# Antibody variants against an Acidovorax AlpA family phage regulatory protein

Our target was an AlpA family phage regulatory protein from an unclassified Acidovorax: MALKAIPIQPDGADTDVPLKLIRRAELANMLGISRSMTYLKGKPDSRYFDPLFPVPIRIGVRMRCFLLSDVKKYLDALAQQRLAA

We started from this antibody Fv, numbered sequentially along its heavy (H:) and light (L:) chains: VH: DVQLQESGPSLVKPSQTLSLTCSVTGDSVSRQFWSWIRKFPGNRLEYMGYVDSRGKAYYNPSLKSRISITRDTSKNQYYLDLNSVTTEDTATYYCANGITGYWGQGTLVTVSA VL: DIVLTQSPATLSVTPGNSVSLSCRASQSVGAFLHWYQQKSHESPRLLIKYVIFLESGIPSRFRGRGRGTRFRLSINSVETEDFGMYFCQQQLGRIPTFGGGTKLEIK

Here is the predicted structure of the unmutated complex.
Amino acid sequence: MALKAIPIQPDGADTDVPLKLIRRAELANMLGISRSMTYLKGKPDSRYFDPLFPVPIRIGVRMRCFLLSDVKKYLDALAQQRLAA
Amino acid sequence: DVQLQESGPSLVKPSQTLSLTCSVTGDSVSRQFWSWIRKFPGNRLEYMGYVDSRGKAYYNPSLKSRISITRDTSKNQYYLDLNSVTTEDTATYYCANGITGYWGQGTLVTVSA
Amino acid sequence: DIVLTQSPATLSVTPGNSVSLSCRASQSVGAFLHWYQQKSHESPRLLIKYVIFLESGIPSRFRGRGRGTRFRLSINSVETEDFGMYFCQQQLGRIPTFGGGTKLEIK
């Protein structure tokens, strides 16, 4: 599955560092977990809470997305945990 | 800036033990995990095994009876020992960090009488 | 043991054209699928980590996609420096494994 990124570029759009974002459904598909689990992993009161899980950011009034750079950091952490287990 | 460098013999006789050293600079072998990978003639890659941050080693089952991977944190090195080699063990041997994806330059080891 | 099957084994292309390389896993590897390039007489070079993430210094003509068991590496407008071997690697299992490789060669 190809992940869809929503670039955010400031006015003057020639930056070399575009922000790339994905929505929760795409993050869930990428991680191979349910959309509900992505909420539980980010919720401090949940028994499934993961302090390393990416924190969503707000885009505009009602849209929440995840930075792909944060997702990559999370995947790096998971890989280290699996190999050390 | 992480660098890995393989060293050891380029020629080993059948039935002997192949011993290689990987010297690491720019990172500590006590972190993450550190691998040995080999490339056979014909471009096939085989992941041989790794040592984790605790110093425990994990081996490809096809090699488990013959392989040992150890480390020396004071020298910042880790090692491959492969016992009872045959000509089929002729390959280029690489050390690599499995998290960062950095590899050494590789060293060709020929097993021949 | 997670087996990765790459196809085709050899892919001949004229520079400027685009190609797509396949990697199929014997079981789901989630996002833990990486792509390496190896040119003659060089060490493997990590191109793409976790299916989609280009490593620093890798041209944007390289793109990864897929999930679960089916993955592809695309090279848009192949350049002469792109010829060589391409390997996928899974990093989900206890022992990472590689695919058999695809040789990208000039047509």
């Amino acid at each position: 599955m190809a992940l869809k990124a929503i670039p955010i570029q400031p006015d003057g759009a020639d930056t070399d560092v575009p922000l790339k974002l994905i929505r929760r459904a795409e993050l869930a598909n990428m991680l191979g977990i349910s959309r509900s689990m992505t909420y539980l992993k980010g919720k401090p009161d949940s028994r499934y809470f993961d302090p390393l899980f990416p924190v969503p950011i707000r885009i505009g009034v009602r849209m929440r997305c995840f930075l792909l750079s944060d997702v990559k950091k999370y995947l790096d952490a998971l890989a280290q945990q699996r190999l050390a287990a | 800036d992480v660098q890995l460098q393989e060293s050891g013999p380029s020629l080993v006789k059948p039935s002997q033990t192949l011993s290689l050293t990987c010297s690491v600079t720019g990172d500590s072998v006590s972190r993450q995990f550190w691998s040995w990978i080999r490339k056979f003639p014909g471009n096939r890659l085989e992941y041989m095994g790794y040592v984790d941050s605790r110093g425990k080693a994990y081996y490809n089952p096809s090699l488990k009876s013959r392989i040992s991977i150890t480390r020396d944190t004071s020298k910042n090195q880790y090692y491959l020992d492969l016992n009872s080699v045959t000509t089929e063990d002729t390959a280029t041997y690489y050390c690599a960090n499995g998290i960062t994806g950095y590899w050494g330059q590789g060293t060709l080891v020929t097993v021949s009488a | 043991d997670i087996v990765l099957t790459q196809s085709p084994a050899t892919l001949s292309v004229t520079p400027g054209n685009s190609v797509s390389l396949s990697c199929r896993a014997s079981q789901s590897v989630g996002a833990f699928l990486h792509w390496y390039q190896q040119k003659s007489h060089e060490s493997p070079r990590l191109l793409i980590k976790y299916v989609i993430f280009l490593e620093s210094g890798i041209p944007s003509r390289f793109r990864g996609r897929g999930r679960g068991t089916r993955f592809r590496l695309s090279i848009n407008s192949v350049e002469t420096e792109d010829f060589g071997m391409y390997f996928c690697q899974q990093q989900l299992g206890r022992i990472p494994t590689f695919g058999g490789g695809t040789k990208l060669e000039i047509k």

Both the structures and the effects on binding were computed, and none was tested experimentally.

## H:Phe33 to Glu

H:Phe33 to Glu was a predicted loss for binding. The CDR-H1 ring had rested on the target's Leu83. Glutamate found no stable partner, and H:Tyr50 lost Leu83 too, suggesting that a charge suited this greasy spot poorly.

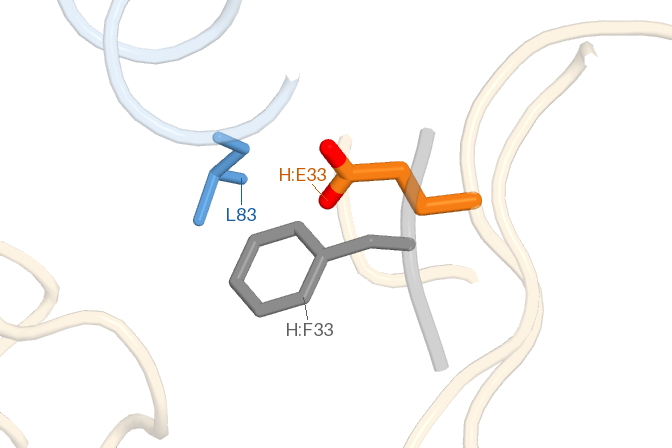
H:Phe33 to Glu beside target Leu83, with the old side chain gray, the new orange and the target blue. Only one of the repeated predictions is pictured each time, with dashes for its possible hydrogen bonds; the discussion ignores those that don't recur across predictions.

## H:Tyr50 to Arg

The H:Tyr50 to Arg mutant was a keeper, predicted to bind better. In CDR-H2, arginine still lay against target Leu83 and added a hydrogen bond to its backbone, which probably explained the gain. This became the best design so far.

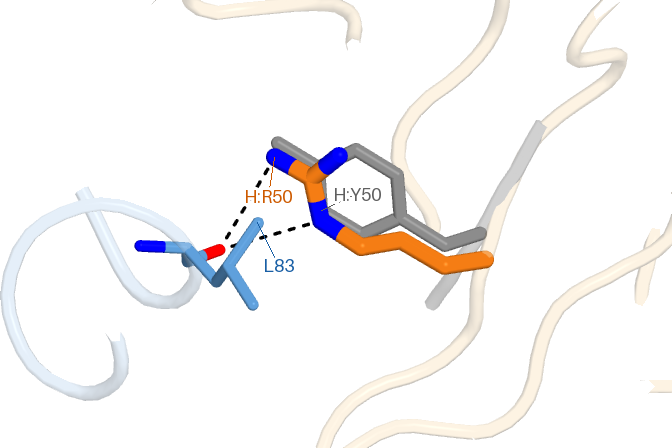
H:Tyr50 to Arg beside target Leu83.

## L:Gly30 to His, L:Tyr50 to His, L:Phe53 to Val, L:Ser56 to Ala

Per the model, these changes together probably lowered affinity. L:His30 reached target Gly32, L:Val53 kept the old contacts, and position 56 stayed uninvolved. But L:His50 lost tyrosine's packing on target Lys72 and Asp76 and its backbone hydrogen bonds, while L:Lys49 approached the like-charged Lys72. Either could have hurt.

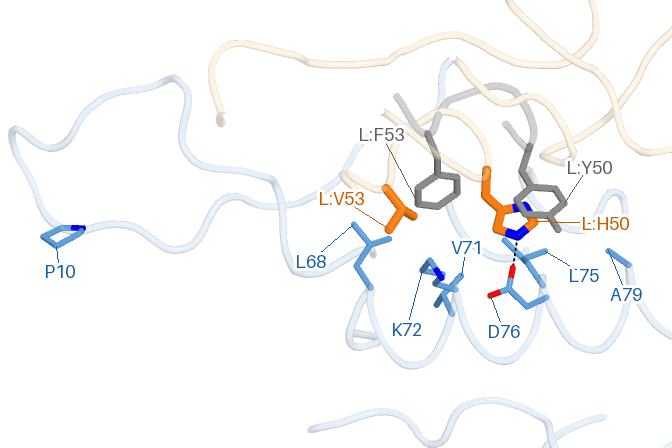
L:Tyr50 to His and L:Phe53 to Val near target Leu68, Lys72, Leu75 and Asp76.

## H:Arg50 to Lys, L:Tyr50 to Arg, L:Phe53 to Tyr, L:Glu55 to Asp

This combination gave a much worse predicted binder. It could not be placed reliably, so we had no new contacts to read. The replaced residues had held target Leu68, Lys72, Leu75, Asp76 and Leu83, and we could not blame any single change.

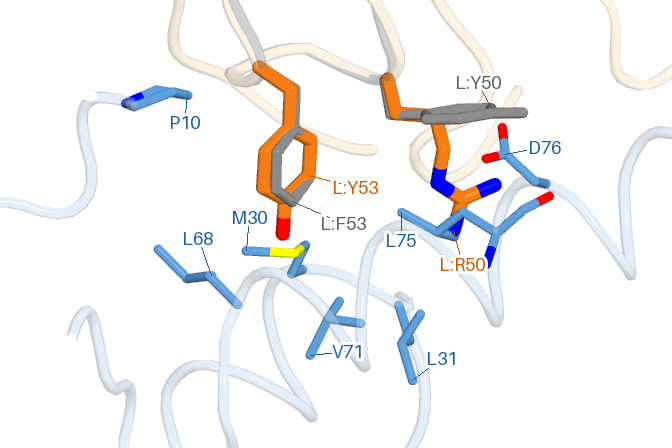
L:Tyr50 to Arg and L:Phe53 to Tyr, overlaid on the earlier pose near target Leu68, Leu75 and Asp76.

## H:Phe33 to Thr, H:Tyr58 to Phe, L:Ala31 to Met, L:Tyr50 to Lys

These changes were a large predicted loss, again without a trustworthy pose. They removed the ring on target Leu83, the hydroxyl that could bond to Ala84's backbone, and the tyrosine spanning Lys72, Leu75 and Asp76. The individual costs remained unknown.

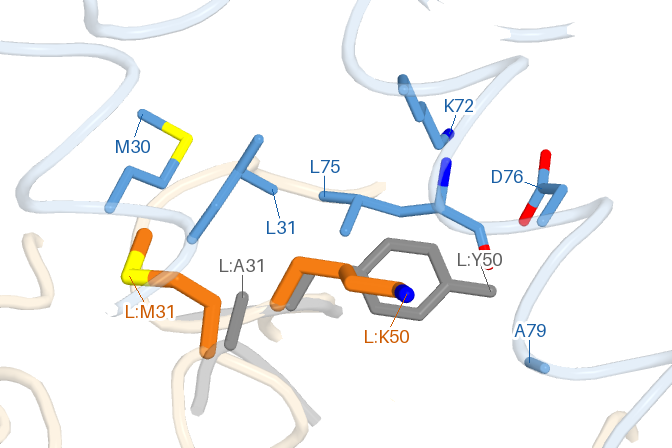
L:Tyr50 to Lys and L:Ala31 to Met, overlaid on the earlier pose near target Met30, Lys72, Leu75 and Asp76.

## L:Ala31 to Leu

The L:Ala31 to Leu mutant brought no predicted gain or loss. Like alanine, leucine touched target Met30 and Leu75, but the pose shifted and L:Phe32 lost Arg82. The extra bulk apparently bought nothing, so we kept alanine.

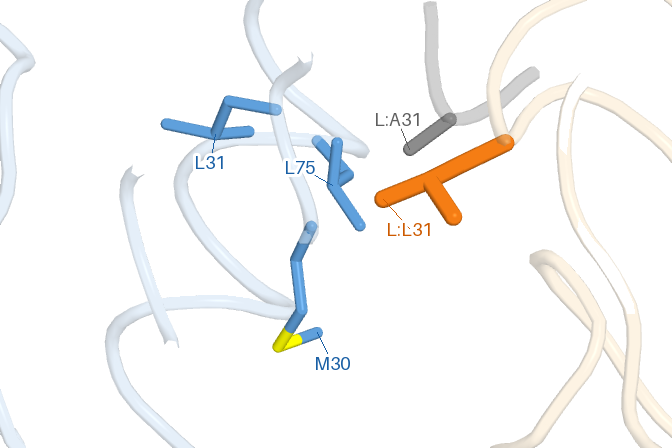
L:Ala31 to Leu beside target Met30, Leu31 and Leu75.

## L:Ile52 to Arg

In the model, L:Ile52 to Arg probably left affinity unaltered. This CDR-L2 position kept target Met30 and traded Leu68 for a salt bridge with Glu26. Packing lost elsewhere, on Met30 and Leu83, may have offset the bridge. Isoleucine stayed.

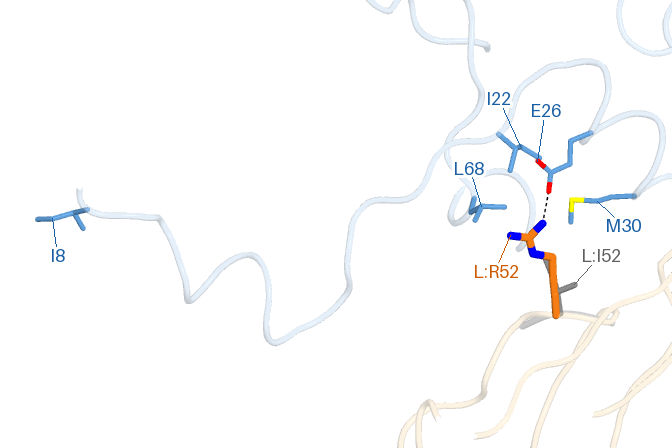
L:Ile52 to Arg near target Glu26, Met30 and Leu68.

## L:Gly30 to Asn

L:Gly30 to Asn gave a better predicted binder. Glycine in CDR-L1 had only grazed target Met30, whereas asparagine settled against Leu31. That contact seemingly outweighed L:Ala31's loss of Leu75. Carrying H:Arg50 and L:Asn30, this became the best design so far.

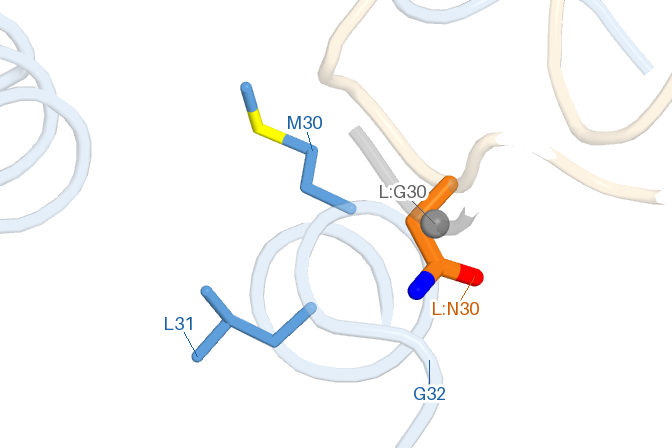
L:Gly30 to Asn beside target Met30, Leu31 and Gly32.

## H:Ile99 to Leu

H:Ile99 to Leu was predicted to be binding-neutral. In CDR-H3, leucine kept target Gln80 and added Leu83, but the light chain lost contacts with Met1 and Leu3, perhaps an even trade. We did not adopt it here.

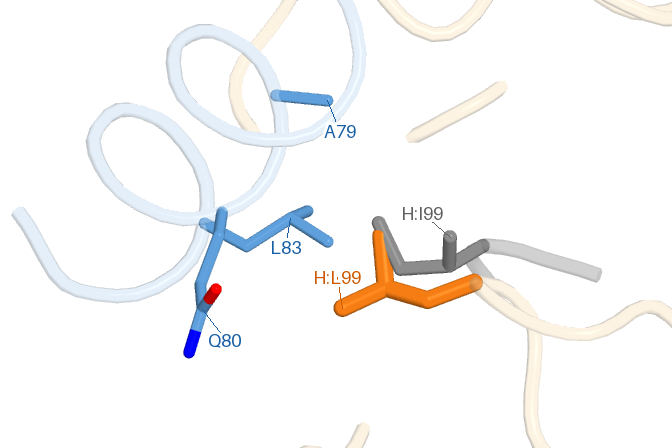
H:Ile99 to Leu beside target Ala79, Gln80 and Leu83.

## H:Arg50 to Tyr, H:Asp52 to Asn, H:Ile99 to Leu, L:Gly93 to Thr

This mutant was one to keep, with better predicted binding. The restored H:Tyr50 now made the same hydrogen bond to target Leu83's backbone as arginine had. H:Leu99 covered Ala79, Gln80 and Leu83, while H:Asn52 and L:Thr93 made only glancing contacts.

Elsewhere, L:Gln91's backbone bonded to target Arg82, and H:Tyr58 moved its hydrogen bond from Ala84 to Ala85. Leucine alone had been neutral, and we could credit no single change. All four entered the best design so far.

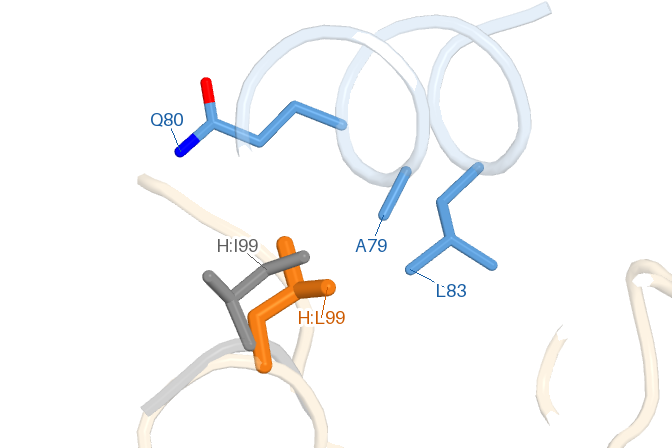
H:Ile99 to Leu beside target Ala79, Gln80 and Leu83.

## H:Tyr58 to His

According to the model, H:Tyr58 to His probably did not alter affinity. The shorter histidine lost the hydrogen bond to target Ala85's backbone, but H:Arg54 picked one up there, possibly compensating. We retained tyrosine.

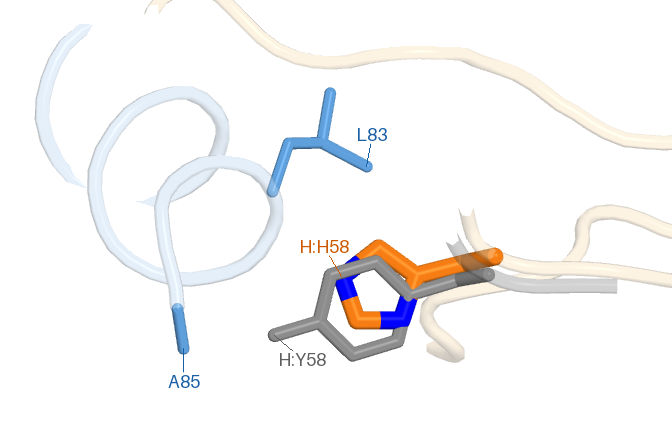
H:Tyr58 to His near target Leu83 and Ala85.

## H:Tyr50 to Phe, H:Asn52 to Val, L:Lys49 to Ser, L:Arg94 to Leu

Here we got a far worse predicted binder. H:Phe50 still packed on target Leu83 but had no hydroxyl for its backbone, and H:Val52 remained marginal. L:Ser49 lost the salt bridge to Asp76, and L:Leu94 the hydrogen bond to Arg82's backbone. Stripping these polar links together probably outweighed L:Phe53's new packing.

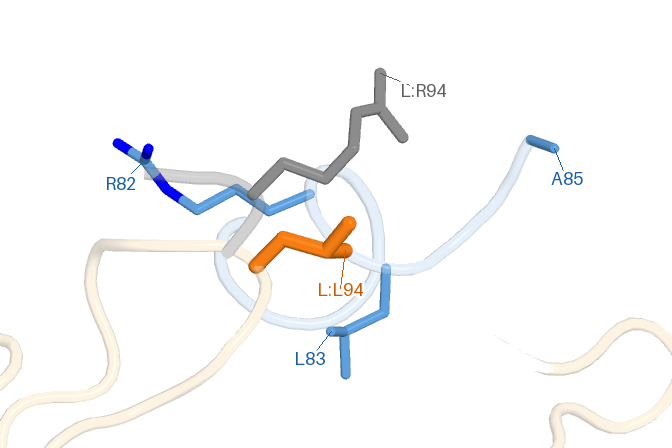
L:Arg94 to Leu near target Arg82, Leu83 and Ala85.

## L:Tyr50 to Met

L:Tyr50 to Met was a large loss for predicted binding. This time the CDR-L2 tyrosine changed alone. It had packed along target Lys72, Leu75 and Asp76, hydrogen bonding to Asp76 and to the backbone of Leu75 and Asp76. Methionine kept only the packing on Leu75, suggesting that this helix wanted both a broad ring and a hydroxyl.

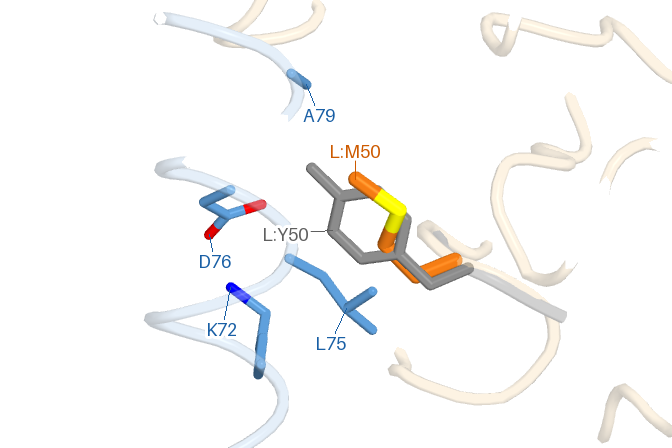
L:Tyr50 to Met beside target Lys72, Leu75, Asp76 and Ala79.

## L:Phe32 to Leu

The L:Phe32 to Leu mutant was one to drop, predicted to bind worse. The CDR-L1 ring had stretched across target Leu75, Leu78 and Arg82, whereas leucine merely brushed Leu75. Being hydrophobic was apparently not enough without the reach.

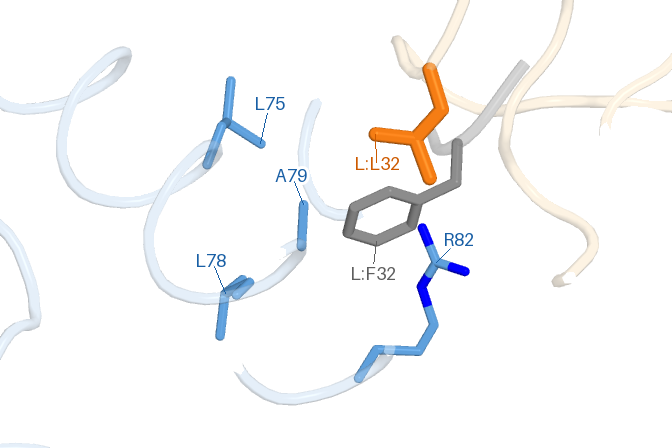
L:Phe32 to Leu beside target Leu75, Leu78 and Arg82.

## H:Arg54 to Lys, H:Leu99 to Tyr, L:Tyr50 to Leu, L:Ile52 to Ala

Per the model, these changes probably lowered affinity sharply. H:Tyr99 gained a hydrogen bond to target Asp76, but H:Lys54 let go of Ala84 and L:Ala52 lost Leu68. L:Leu50, like methionine, held only Leu75, making it our likeliest suspect.

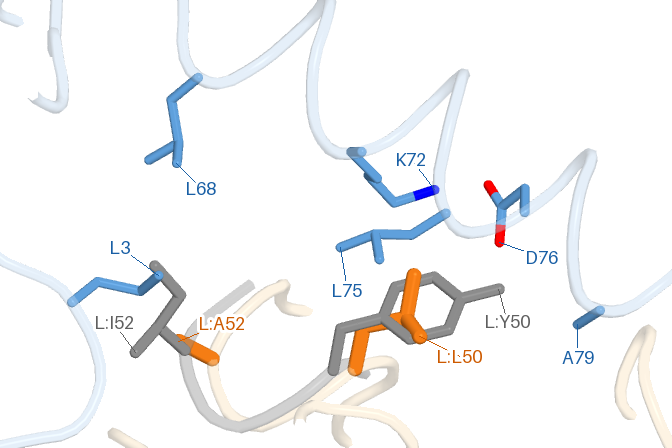
L:Tyr50 to Leu and L:Ile52 to Ala near target Leu3, Leu68, Lys72, Leu75 and Asp76.

## L:Phe32 to His

L:Phe32 to His made a worse predicted binder. Its smaller, more polar ring lost target Leu78 and only skimmed Leu75 and Arg82. As with leucine, the side chain seemed too small to cover this surface.

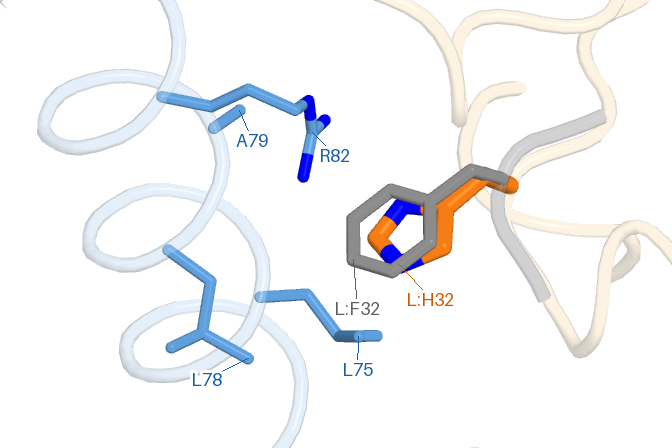
L:Phe32 to His beside target Leu75, Leu78 and Arg82.

## H:Leu99 to Asn

H:Leu99 to Asn came out binding-neutral in the prediction. Asparagine gave up packing on target Ala79 and Leu83 and hardly reached Gln80. The contacts did not explain this tolerance, and we kept leucine.

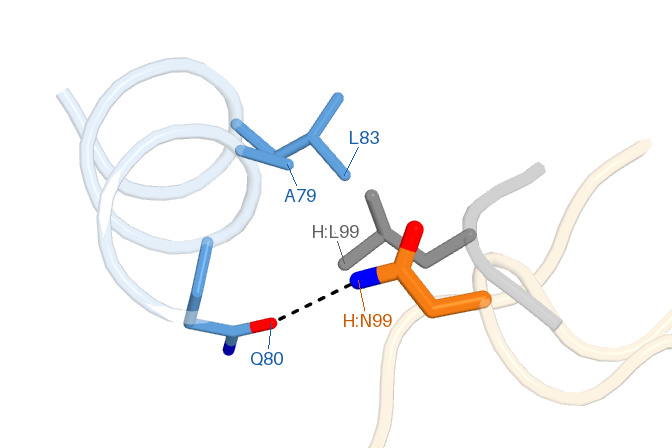
H:Leu99 to Asn beside target Ala79, Gln80 and Leu83.

## What the target wanted

The best design overall carried H:Asp52 to Asn, H:Ile99 to Leu, L:Gly30 to Asn and L:Gly93 to Thr, with H:Tyr50 restored. It had a confidently modeled interface and was predicted to bind far better than the start: VH: DVQLQESGPSLVKPSQTLSLTCSVTGDSVSRQFWSWIRKFPGNRLEYMGYVNSRGKAYYNPSLKSRISITRDTSKNQYYLDLNSVTTEDTATYYCANGLTGYWGQGTLVTVSA VL: DIVLTQSPATLSVTPGNSVSLSCRASQSVNAFLHWYQQKSHESPRLLIKYVIFLESGIPSRFRGRGRGTRFRLSINSVETEDFGMYFCQQQLTRIPTFGGGTKLEIK

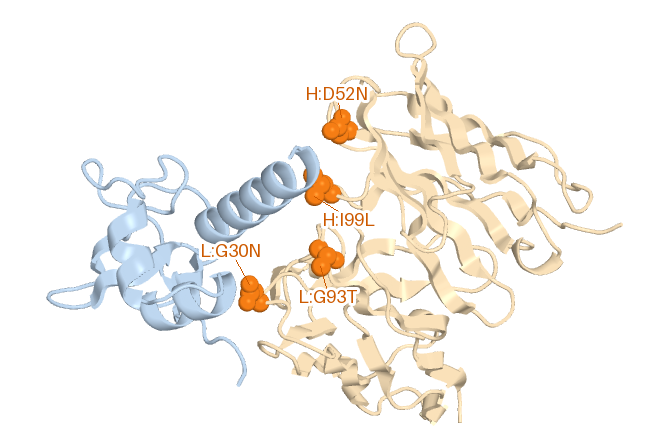
The final complex, with the target pale blue, the binder pale orange and side chains differing from the start as orange spheres.

So what did the predictions favor? Above all, they favored aromatic side chains along the target's last helix: L:Tyr50 over Lys72, Leu75 and Asp76, L:Phe32 over Leu75, Leu78 and Arg82, and H:Phe33 on Leu83. At H:50, they favored a side chain that both packed on Leu83 and bonded to its backbone, as arginine and tyrosine each could. L:Asn30, against target Leu31, beat glycine.

They also appeared to favor keeping L:Lys49's salt bridge to target Asp76 and L:Arg94's hydrogen bond to Arg82's backbone, although neither was changed alone. L:31, L:52, H:58 and H:99 tolerated the single changes tried, without gain.

The predictions argued against an acid at H:33, a smaller side chain at L:32, and removing several polar links at once. Most consistently, they argued against replacing L:Tyr50, since every mutant lacking it fared worse.